The target is a STAS/SEC14 domain-containing protein from Hymenobacter.

Target sequence: MTHSSVNEHPASVRTTLFERPFLTLTYDEDNRWLHAQWRGHLTLEAVREGSEEVLALVRTHRYQRLLNDNTRVTELGLSEEQQAGYQIMHLLFEAGLHYLAWIYAPVPQGRSYAENSVAVAGWPLILTFEEYETAAEWLRQAP

Starting minibinder sequence: GLTRAEHLVATYRIYAEVQKRFGATVEQIRRTERQVVNQVRRSLPPDEAARAIAEVRRLFDEAVA

Modelled complex:
């Protein structure tokens, strides 16, 4: 009996909503954010599939916060033109997303990938970070 | 509540404060400031943007002090 007086069992949990070799989507109930953990070699097809799923989940659940975690990405297989084609940010905002914390991929193109995405967005509010802890702290405090 | 401009500035205050607390260098903070200024310019009408940018620059100056 280790848990709250409200219900006998559930404390806050992280719920896995989507799983592929290149992406895990988890909802963090305590922090009220969607966590997108990308990994490995990101091809255009992987990014398209993952981004479509992120959008679908945000539309269905009206998530307001996204932790876009590229810390496990080892290679970006997207051209700069393919990176700059992000119409999805406006769709995410319309679906209810207000804040997006983008943690850089630790690869030579990781910063430019993030910056190209941020450069085209007016909303949601997208801020970039080098480390998970910094991103998480900002996203928890976002208004 | 807050106007759109006030909301943006409040969010960027938190961003600047978090960057400082986690030991960002002056160079990193100034790079971040540039990105934020561009975002404000795209997000608000010109007069509102100019006032918000002035406040953002002040916040980031404090963060590097």
């Amino acid at each position: 009996m280790t848990h709250s007086s409200v219900n006998e069992h559930p404390a806050s949990v992280r719920t896995t909503l989507f799983e592929r070799p290149f992406l895990t989507l988890t909802y963090d109930e305590d922090n009220r954010w969607l966590h997108a953990q990308w990994r490995g070699h990101l091809t255009l097809e992987a990014v398209r599939e993952g981004s479509e799923e992120v959008l679908a989940l945000v539309r269905t659940h009206r998530y307001q916060r996204l932790l876009n975690d590229n810390t496990r990405v080892t290679e970006l297989g997207l051209s700069e033109e393919q990176q700059a084609g992000y119409q999805i940010m406006h769709l995410l905002f319309e679906a209810g997303l207000h804040y997006l914390a983008w943690i850089y991929a630790p690869v030579p193109q990781g910063r430019s990938y993030a910056e190209n995405s941020v450069a085209v967005a007016g909303w949601p509010l997208i801020l970039t970070f080098e480390e998970y802890e910094t991103a998480a702290e900002w996203l928890r405090q976002a208004p | 509540g807050l106007t759109r401009a006030e909301h943006l500035v409040a969010t960027y205050r938190i961003y600047a404060e978090v960057q400082k607390r986690f030991g960002a260098t002056v160079e990193q903070i100034r790079r971040t400031e540039r990105q934020v200024v561009n975002q404000v310019r795209r997000s608000l009408p010109p007069d509102e943007a100019a006032r918000a940018i002035a406040e953002v620059r002040r916040l980031f100056d404090e963060a590097v002090a």

All structures and binding outcomes here are computer predictions, not measurements.

## Step 1: Position 15

What happens with Y to H at position 15, in the binder's first helix? The tyrosine rests against target L127 and F129 and hydrogen-bonds to the backbone of target T128.

Prediction: The variant is expected to be a much weaker binder, so the starting design remains the incumbent, the best design so far. No reliable bound arrangement emerges. Histidine is smaller and more polar, and probably covers this hydrophobic patch poorly.

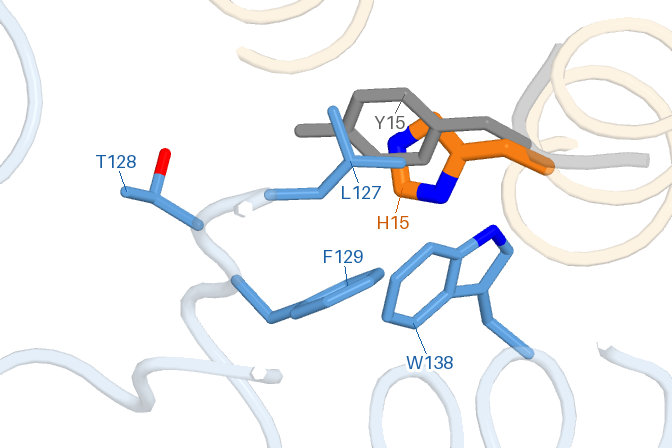
Y to H at position 15, with the old side chain gray, the new one orange, and target L127, T128, F129 and W138 blue. Only one of the repeated predictions is pictured each time, with dashes for its possible hydrogen bonds; the description keeps to bonds found in a majority of the models.

## Step 2: Positions 22 and 42

What about F to Y at position 22 together with R to G at position 42? Binder F22 lies against target E133, T134 and E137. In the binder's second helix, R42 hydrogen-bonds to the target backbone at V118, A119 and A121.

Prediction: The pair is expected to reduce affinity and is dropped. The complex is too uncertain to show new contacts. Glycine removes the arginine's hydrogen-bond donors and may loosen the helix, but either replacement could be responsible.

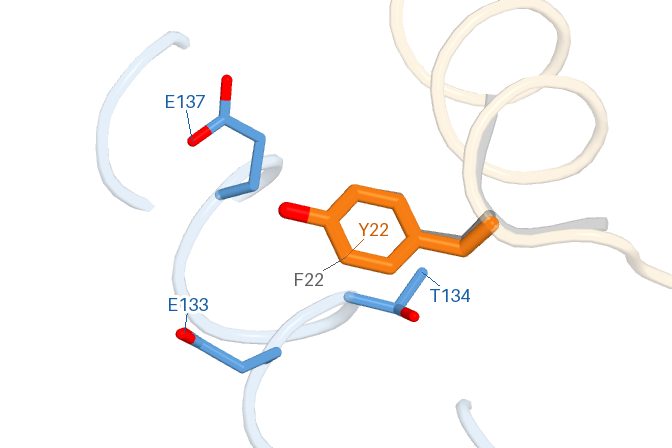
F to Y at position 22, beside target E133, T134 and E137.

## Step 3: Position 39

Binder Q39, in the second helix, hydrogen-bonds to the backbone of target I126. How does Q to A at position 39 fare?

Prediction: It is expected to reduce affinity sharply, and Q39 stays. The binder cannot be placed with confidence. Alanine's side chain cannot hydrogen-bond, which suggests that the glutamine's link to the target strand is an important anchor.

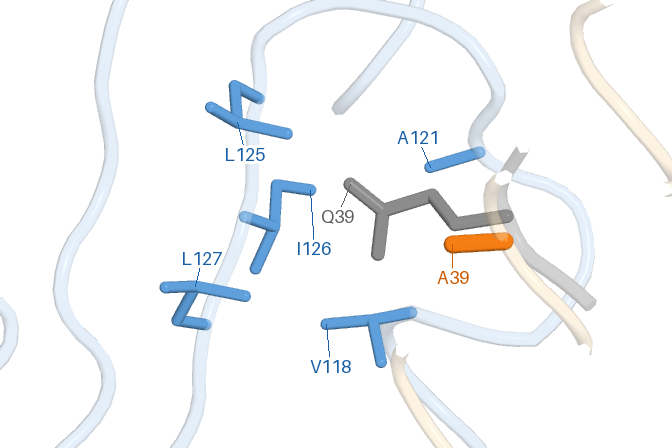
Q to A at position 39, near target V118, A121, L125, I126 and L127.

## Step 4: Position 22

What does F to H at position 22 do? The phenylalanine, in the binder's first helix, contacts E133, T134 and E137 on a target helix.

Prediction: This design is expected to be a stronger binder and becomes the incumbent. H22 still meets target E133 and T134 and now hydrogen-bonds to E137, while binder Q35 gains a hydrogen bond to target Y104. A ring that can donate a hydrogen bond plausibly suits this acidic surface better than a nonpolar one.

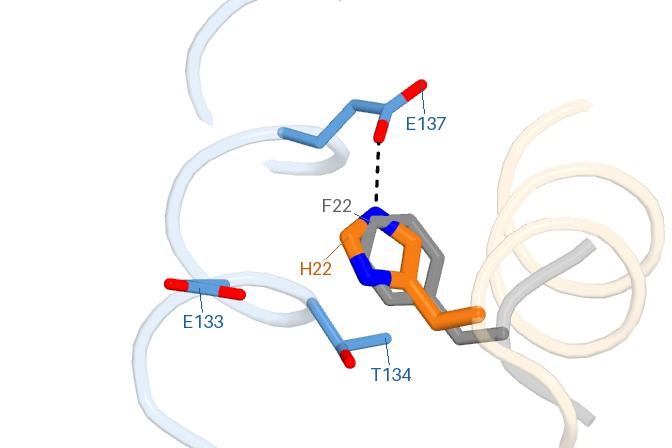
F to H at position 22, with target E133, T134 and E137.

## Step 5: Position 28

In the incumbent, Q28 of the second helix only grazes target E130. What follows from Q to R at position 28?

Prediction: The replacement is expected to enhance affinity, and R28 joins H22 in the incumbent. The arginine lies against target E130 and forms a salt bridge with it, although binder Q35 loses its bond to target Y104. Longer reach and a complementary charge are the likely advantages.

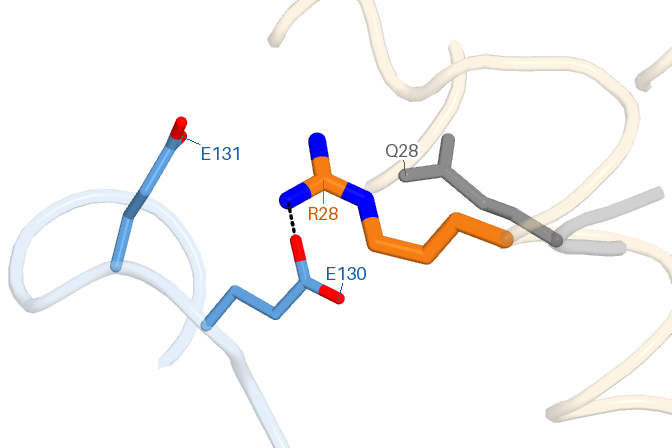
Q to R at position 28, beside target E130 and E131.

## Step 6: Positions 12 and 28

What if Y to F at position 12 accompanies R to Q at position 28? Binder Y12, in the first helix, sits on target L125 and L127, while R28 pairs with target E130.

Prediction: A much weaker binder is expected, and the incumbent stands. F12 keeps the tyrosine's contacts, and Q28 touches target E130 without a salt bridge. Binder Q35 also loses a hydrogen bond to target E115. The lost charge pairing may contribute, but this step cannot separate it from the lost hydroxyl.

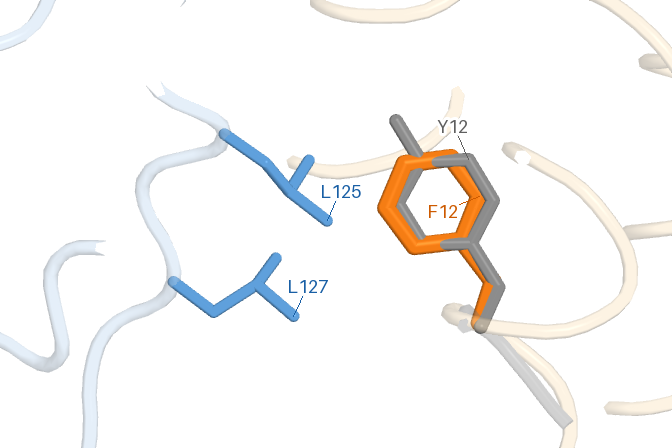
Y to F at position 12, with target L125 and L127.

## Step 7: Position 8

Binder L8, in the first helix, leans on W123 in a target loop. What is the effect of L to F at position 8?

Prediction: On its own, it is expected to reduce affinity greatly and is not kept. F8 reaches both W123 and L125 of the target. However, binder Y12 leaves target L125, binder R31 loses its salt bridge to target E130, and binder Q35 its hydrogen bond to target T128. The larger ring may shift how both helices sit.

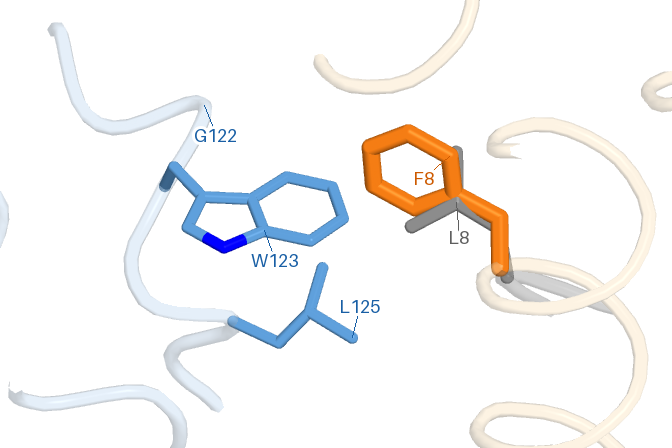
L to F at position 8, near target G122, W123 and L125.

## Step 8: Position 15

How does Y to F at position 15 compare with the incumbent? The tyrosine contacts target L127 and F129 and bonds to the T128 backbone.

Prediction: The result is expected to be a far weaker binder, so Y15 remains. F15 touches target L127, F129 and also W138, but makes no hydrogen bond. Since the ring contacts survive, the missing hydroxyl is the likely cause.

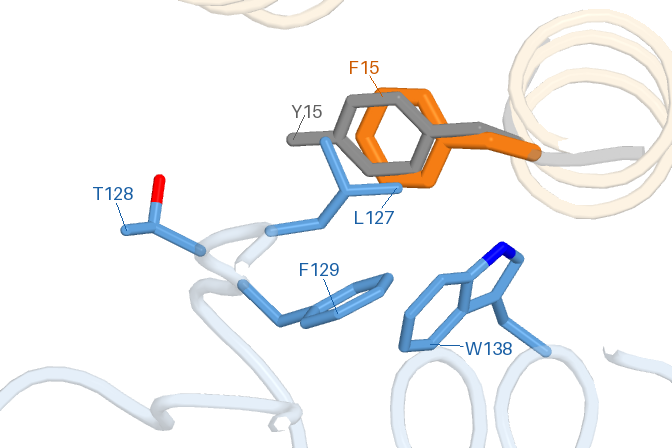
Y to F at position 15, among target L127, T128, F129 and W138.

## Step 9: Position 11

Binder T11, in the first helix, nestles against target L125 and W138. What comes of T to A at position 11?

Prediction: This is expected to reduce affinity substantially, and T11 is retained. A11 touches target L125 and hydrogen-bonds through its backbone to W138, but no longer packs against that ring. Binder H7 loses contact with target P143, and binder R31 its salt bridge to target E130. Threonine's extra bulk probably fills this spot better.

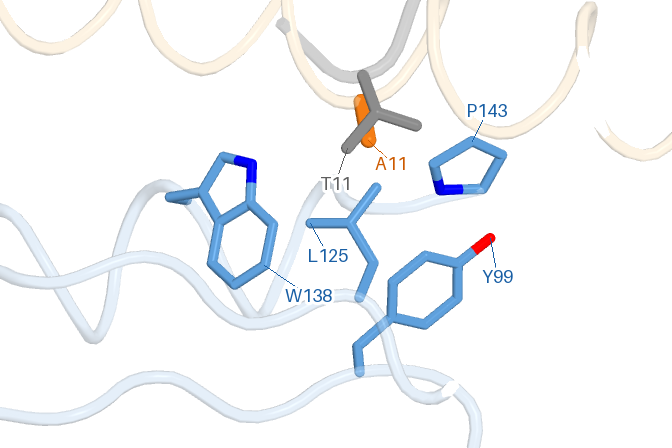
T to A at position 11, with target Y99, L125, W138 and P143.

## Step 10: Position 15

What does Y to L at position 15 bring? It puts a branched aliphatic group where tyrosine meets target L127, F129 and the T128 backbone.

Prediction: The leucine variant is expected to be a much weaker binder and is set aside. With no dependable pose, its contacts are unknown. Hydrophobic character alone seems unable to substitute for tyrosine's ring and hydroxyl.

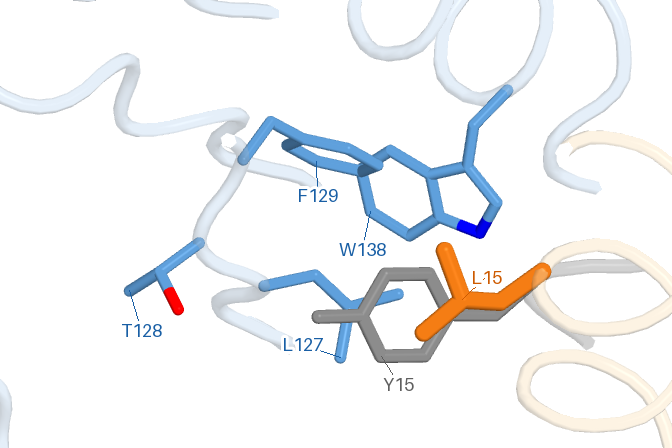
Y to L at position 15, beside target L127, T128, F129 and W138.

## Step 11: Position 36

Binder V36, in the second helix, makes only glancing contact with target L127. How does V to M at position 36 turn out?

Prediction: It is expected to reduce affinity markedly, leaving the incumbent unchanged. M36 settles against target L127, but binder Q35 and Q39 lose their hydrogen bonds to target T128 and I126, respectively. The longer side chain may hold the helix away from the strand, gaining packing at the cost of polar anchors.

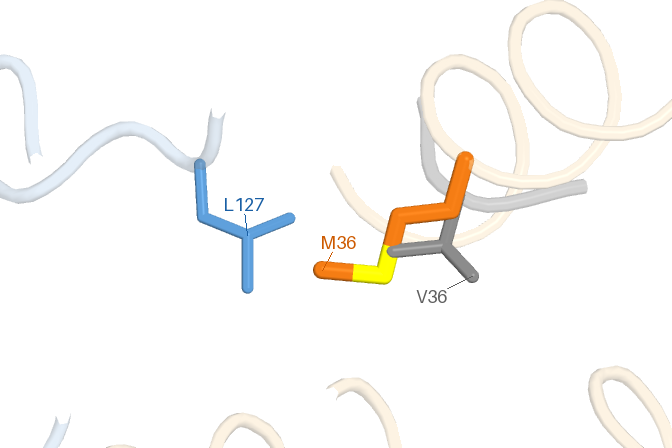
V to M at position 36, next to target L127.

## Step 12: Position 4

What happens with R to F at position 4? The arginine, early in the binder's first helix, lies against target W123.

Prediction: A weaker binder is expected, so R4 stays. F4 also contacts target W123. Binder L8 takes over from Y12 in touching target L125, and binder Q35 loses its bond to target E115. Arginine may offer the tryptophan a cation–π attraction that phenylalanine cannot, though the contacts do not establish this.

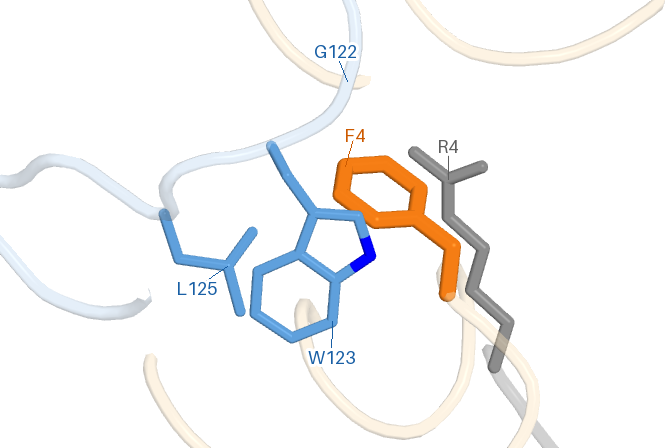
R to F at position 4, near target G122, W123 and L125.

## Step 13: Positions 28 and 31

How do R to G at position 28 and R to P at position 31 act together? Both arginines, in the binder's second helix, form salt bridges with target E130, and R31 also lies against the like-charged target R111.

Prediction: They are expected to reduce affinity, and neither is carried forward. G28 and P31 merely brush the target. Binder Q35 loses its hydrogen bonds to target E115 and T128, although binder T32 gains one to T128. Lost salt bridges and two residues that tend to destabilize helices could both matter, and their shares are unknown.

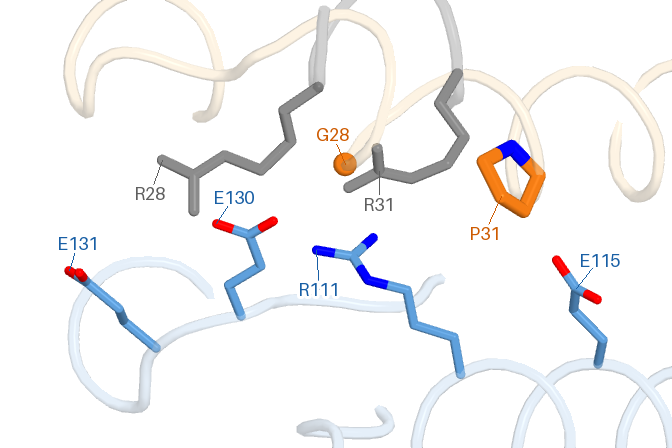
R to G at position 28 and R to P at position 31, with target R111, E115, E130 and E131.

## Step 14: Position 12

What does Y to F at position 12 do by itself? The tyrosine rests on target L125 and L127.

Prediction: This variant is expected to be a much weaker binder, and Y12 is kept. F12 touches the same target residues, and binder Y15 gains contact with target W138, so the contacts do not explain the loss. The result does show that removing this hydroxyl is enough for a large predicted drop, without the second replacement of step 6.

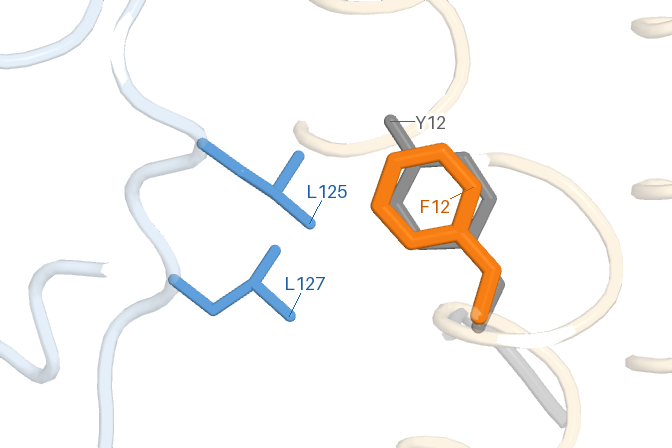
Y to F at position 12, against target L125 and L127.

## Step 15: Position 15

What about Y to M at position 15? A flexible chain replaces the tyrosine that contacts target L127 and F129 and bonds to the T128 backbone.

Prediction: Methionine is expected to reduce affinity steeply, and the incumbent holds. M15 reaches target L127, F129 and W138 without the hydrogen bond, and binder H22 slips off target T134. Taken with histidine, phenylalanine and leucine, this suggests that the site favors a large ring and a polar tip together.

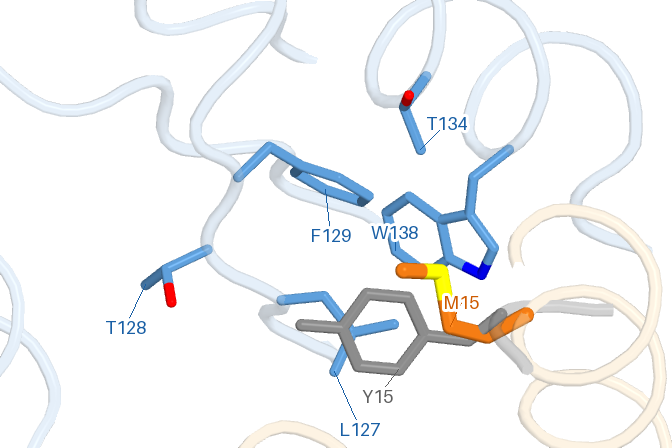
Y to M at position 15, among target L127, T128, F129, T134 and W138.

## Step 16: Positions 8 and 32

What results from L to F at position 8 combined with T to G at position 32? Binder L8 touches target W123, while T32, in the binder's second helix, has no persistent target contact.

Prediction: The combination is expected to enhance affinity and becomes the incumbent. F8 spans target W123 and L125, and G32 just skims target L127. Binder R31 gains packing and a hydrogen bond with target Y104, and binder L2 replaces H7 against target P143. Binder Y12 leaves target L125 and L127.

F8 alone is strongly disfavored on the same background in step 7, so G32 changes the outcome, perhaps by making room for the helices to settle with the larger ring. Whether G32 would help without F8 is untested.

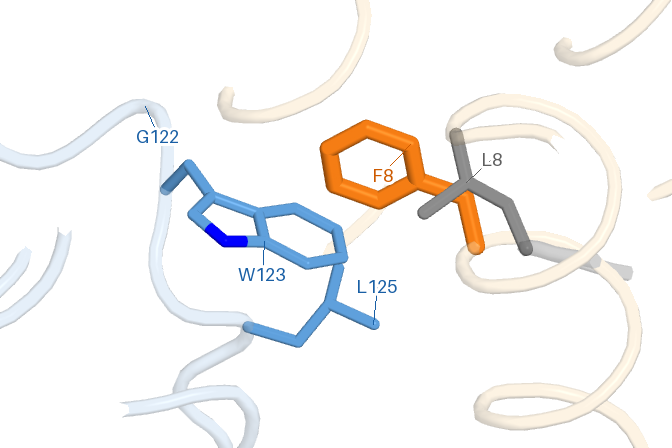
L to F at position 8, beside target G122, W123 and L125.

## Step 17: Position 31

Binder R31 now hydrogen-bonds to target Y104 and T128 and forms a salt bridge with E130, while sitting near the positive target R111. What is the effect of R to E at position 31?

Prediction: The charge reversal is expected to give a weaker binder, so R31 remains. E31 loses those bonds and lies near the negative target E115. Binder R28 also loses a salt bridge with target E131 and comes close to R111. The arginine's favorable partners apparently outweigh its like-charged neighbor.

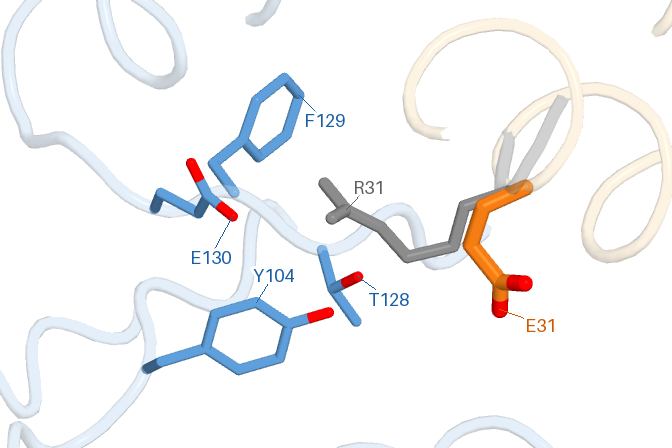
R to E at position 31, with target Y104, T128, F129 and E130.

## Step 18: Positions 8 and 22

What happens when F to L at position 8 and H to F at position 22 restore the starting residues there? Binder F8 covers target W123 and L125, while H22 touches target T134 and hydrogen-bonds to E137.

Prediction: The pair is expected to reduce affinity greatly and is not adopted. L8 contacts only target L125, and F22 meets target E133, T134 and E137 without a hydrogen bond. Binder R31 loses its hold on target Y104, although binder Y15 recovers a bond to the target T128 backbone that the incumbent lacks. The result fits steps 4 and 16, but neither replacement is isolated here.

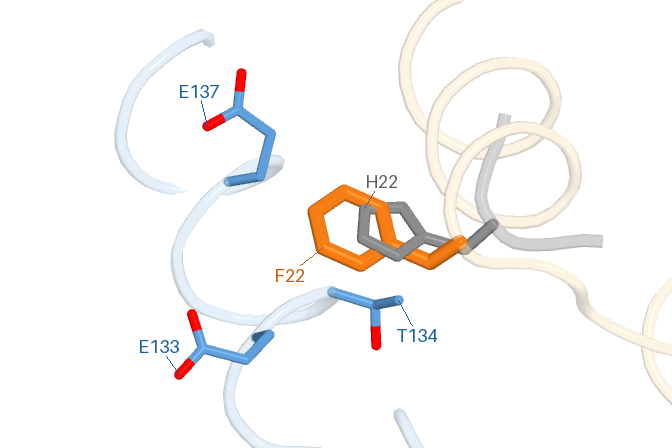
H to F at position 22, near target E133, T134 and E137.

## What this target wants

The best design overall comes from step 16 and is expected to be a much stronger binder than the starting design, with a confidently modelled interface. It carries L to F at position 8, F to H at position 22, Q to R at position 28 and T to G at position 32.

Final sequence: GLTRAEHFVATYRIYAEVQKRHGATVERIRRGERQVVNQVRRSLPPDEAARAIAEVRRLFDEAVA

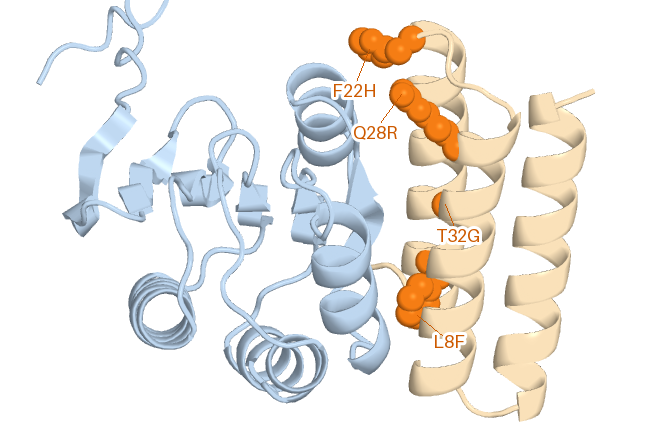
The whole final complex, with the target pale blue, the binder pale orange and the side chains that differ from the start as orange spheres.

On the binder's first helix, the predictions favor close packing over target W123, L125, L127, F129 and W138. That means arginine at position 4, threonine at 11 and tyrosine at 15, with phenylalanine at 8 favored only alongside glycine at 32. Tyrosine is also preferred at 12, for unclear reasons. Both tyrosine preferences come from earlier incumbents, and the final model shows neither Y12's packing nor Y15's hydrogen bond. At position 22, facing target E137, a hydrogen-bonding histidine is favored over phenylalanine.

On the second helix, the predictions favor arginines at positions 28 and 31 near target E130, and glutamine at 39 to bond with the backbone of target I126. Binder Q35, never replaced, bonds to the same strand at target T128.

The predictions argue against removing the tyrosine hydroxyls, trimming positions 11 or 39 to alanine, placing a negative charge at 31, or lengthening valine 36 to methionine. Added hydrophobic contact tends to be a poor trade when it costs the second helix its hydrogen bonds to the target strand.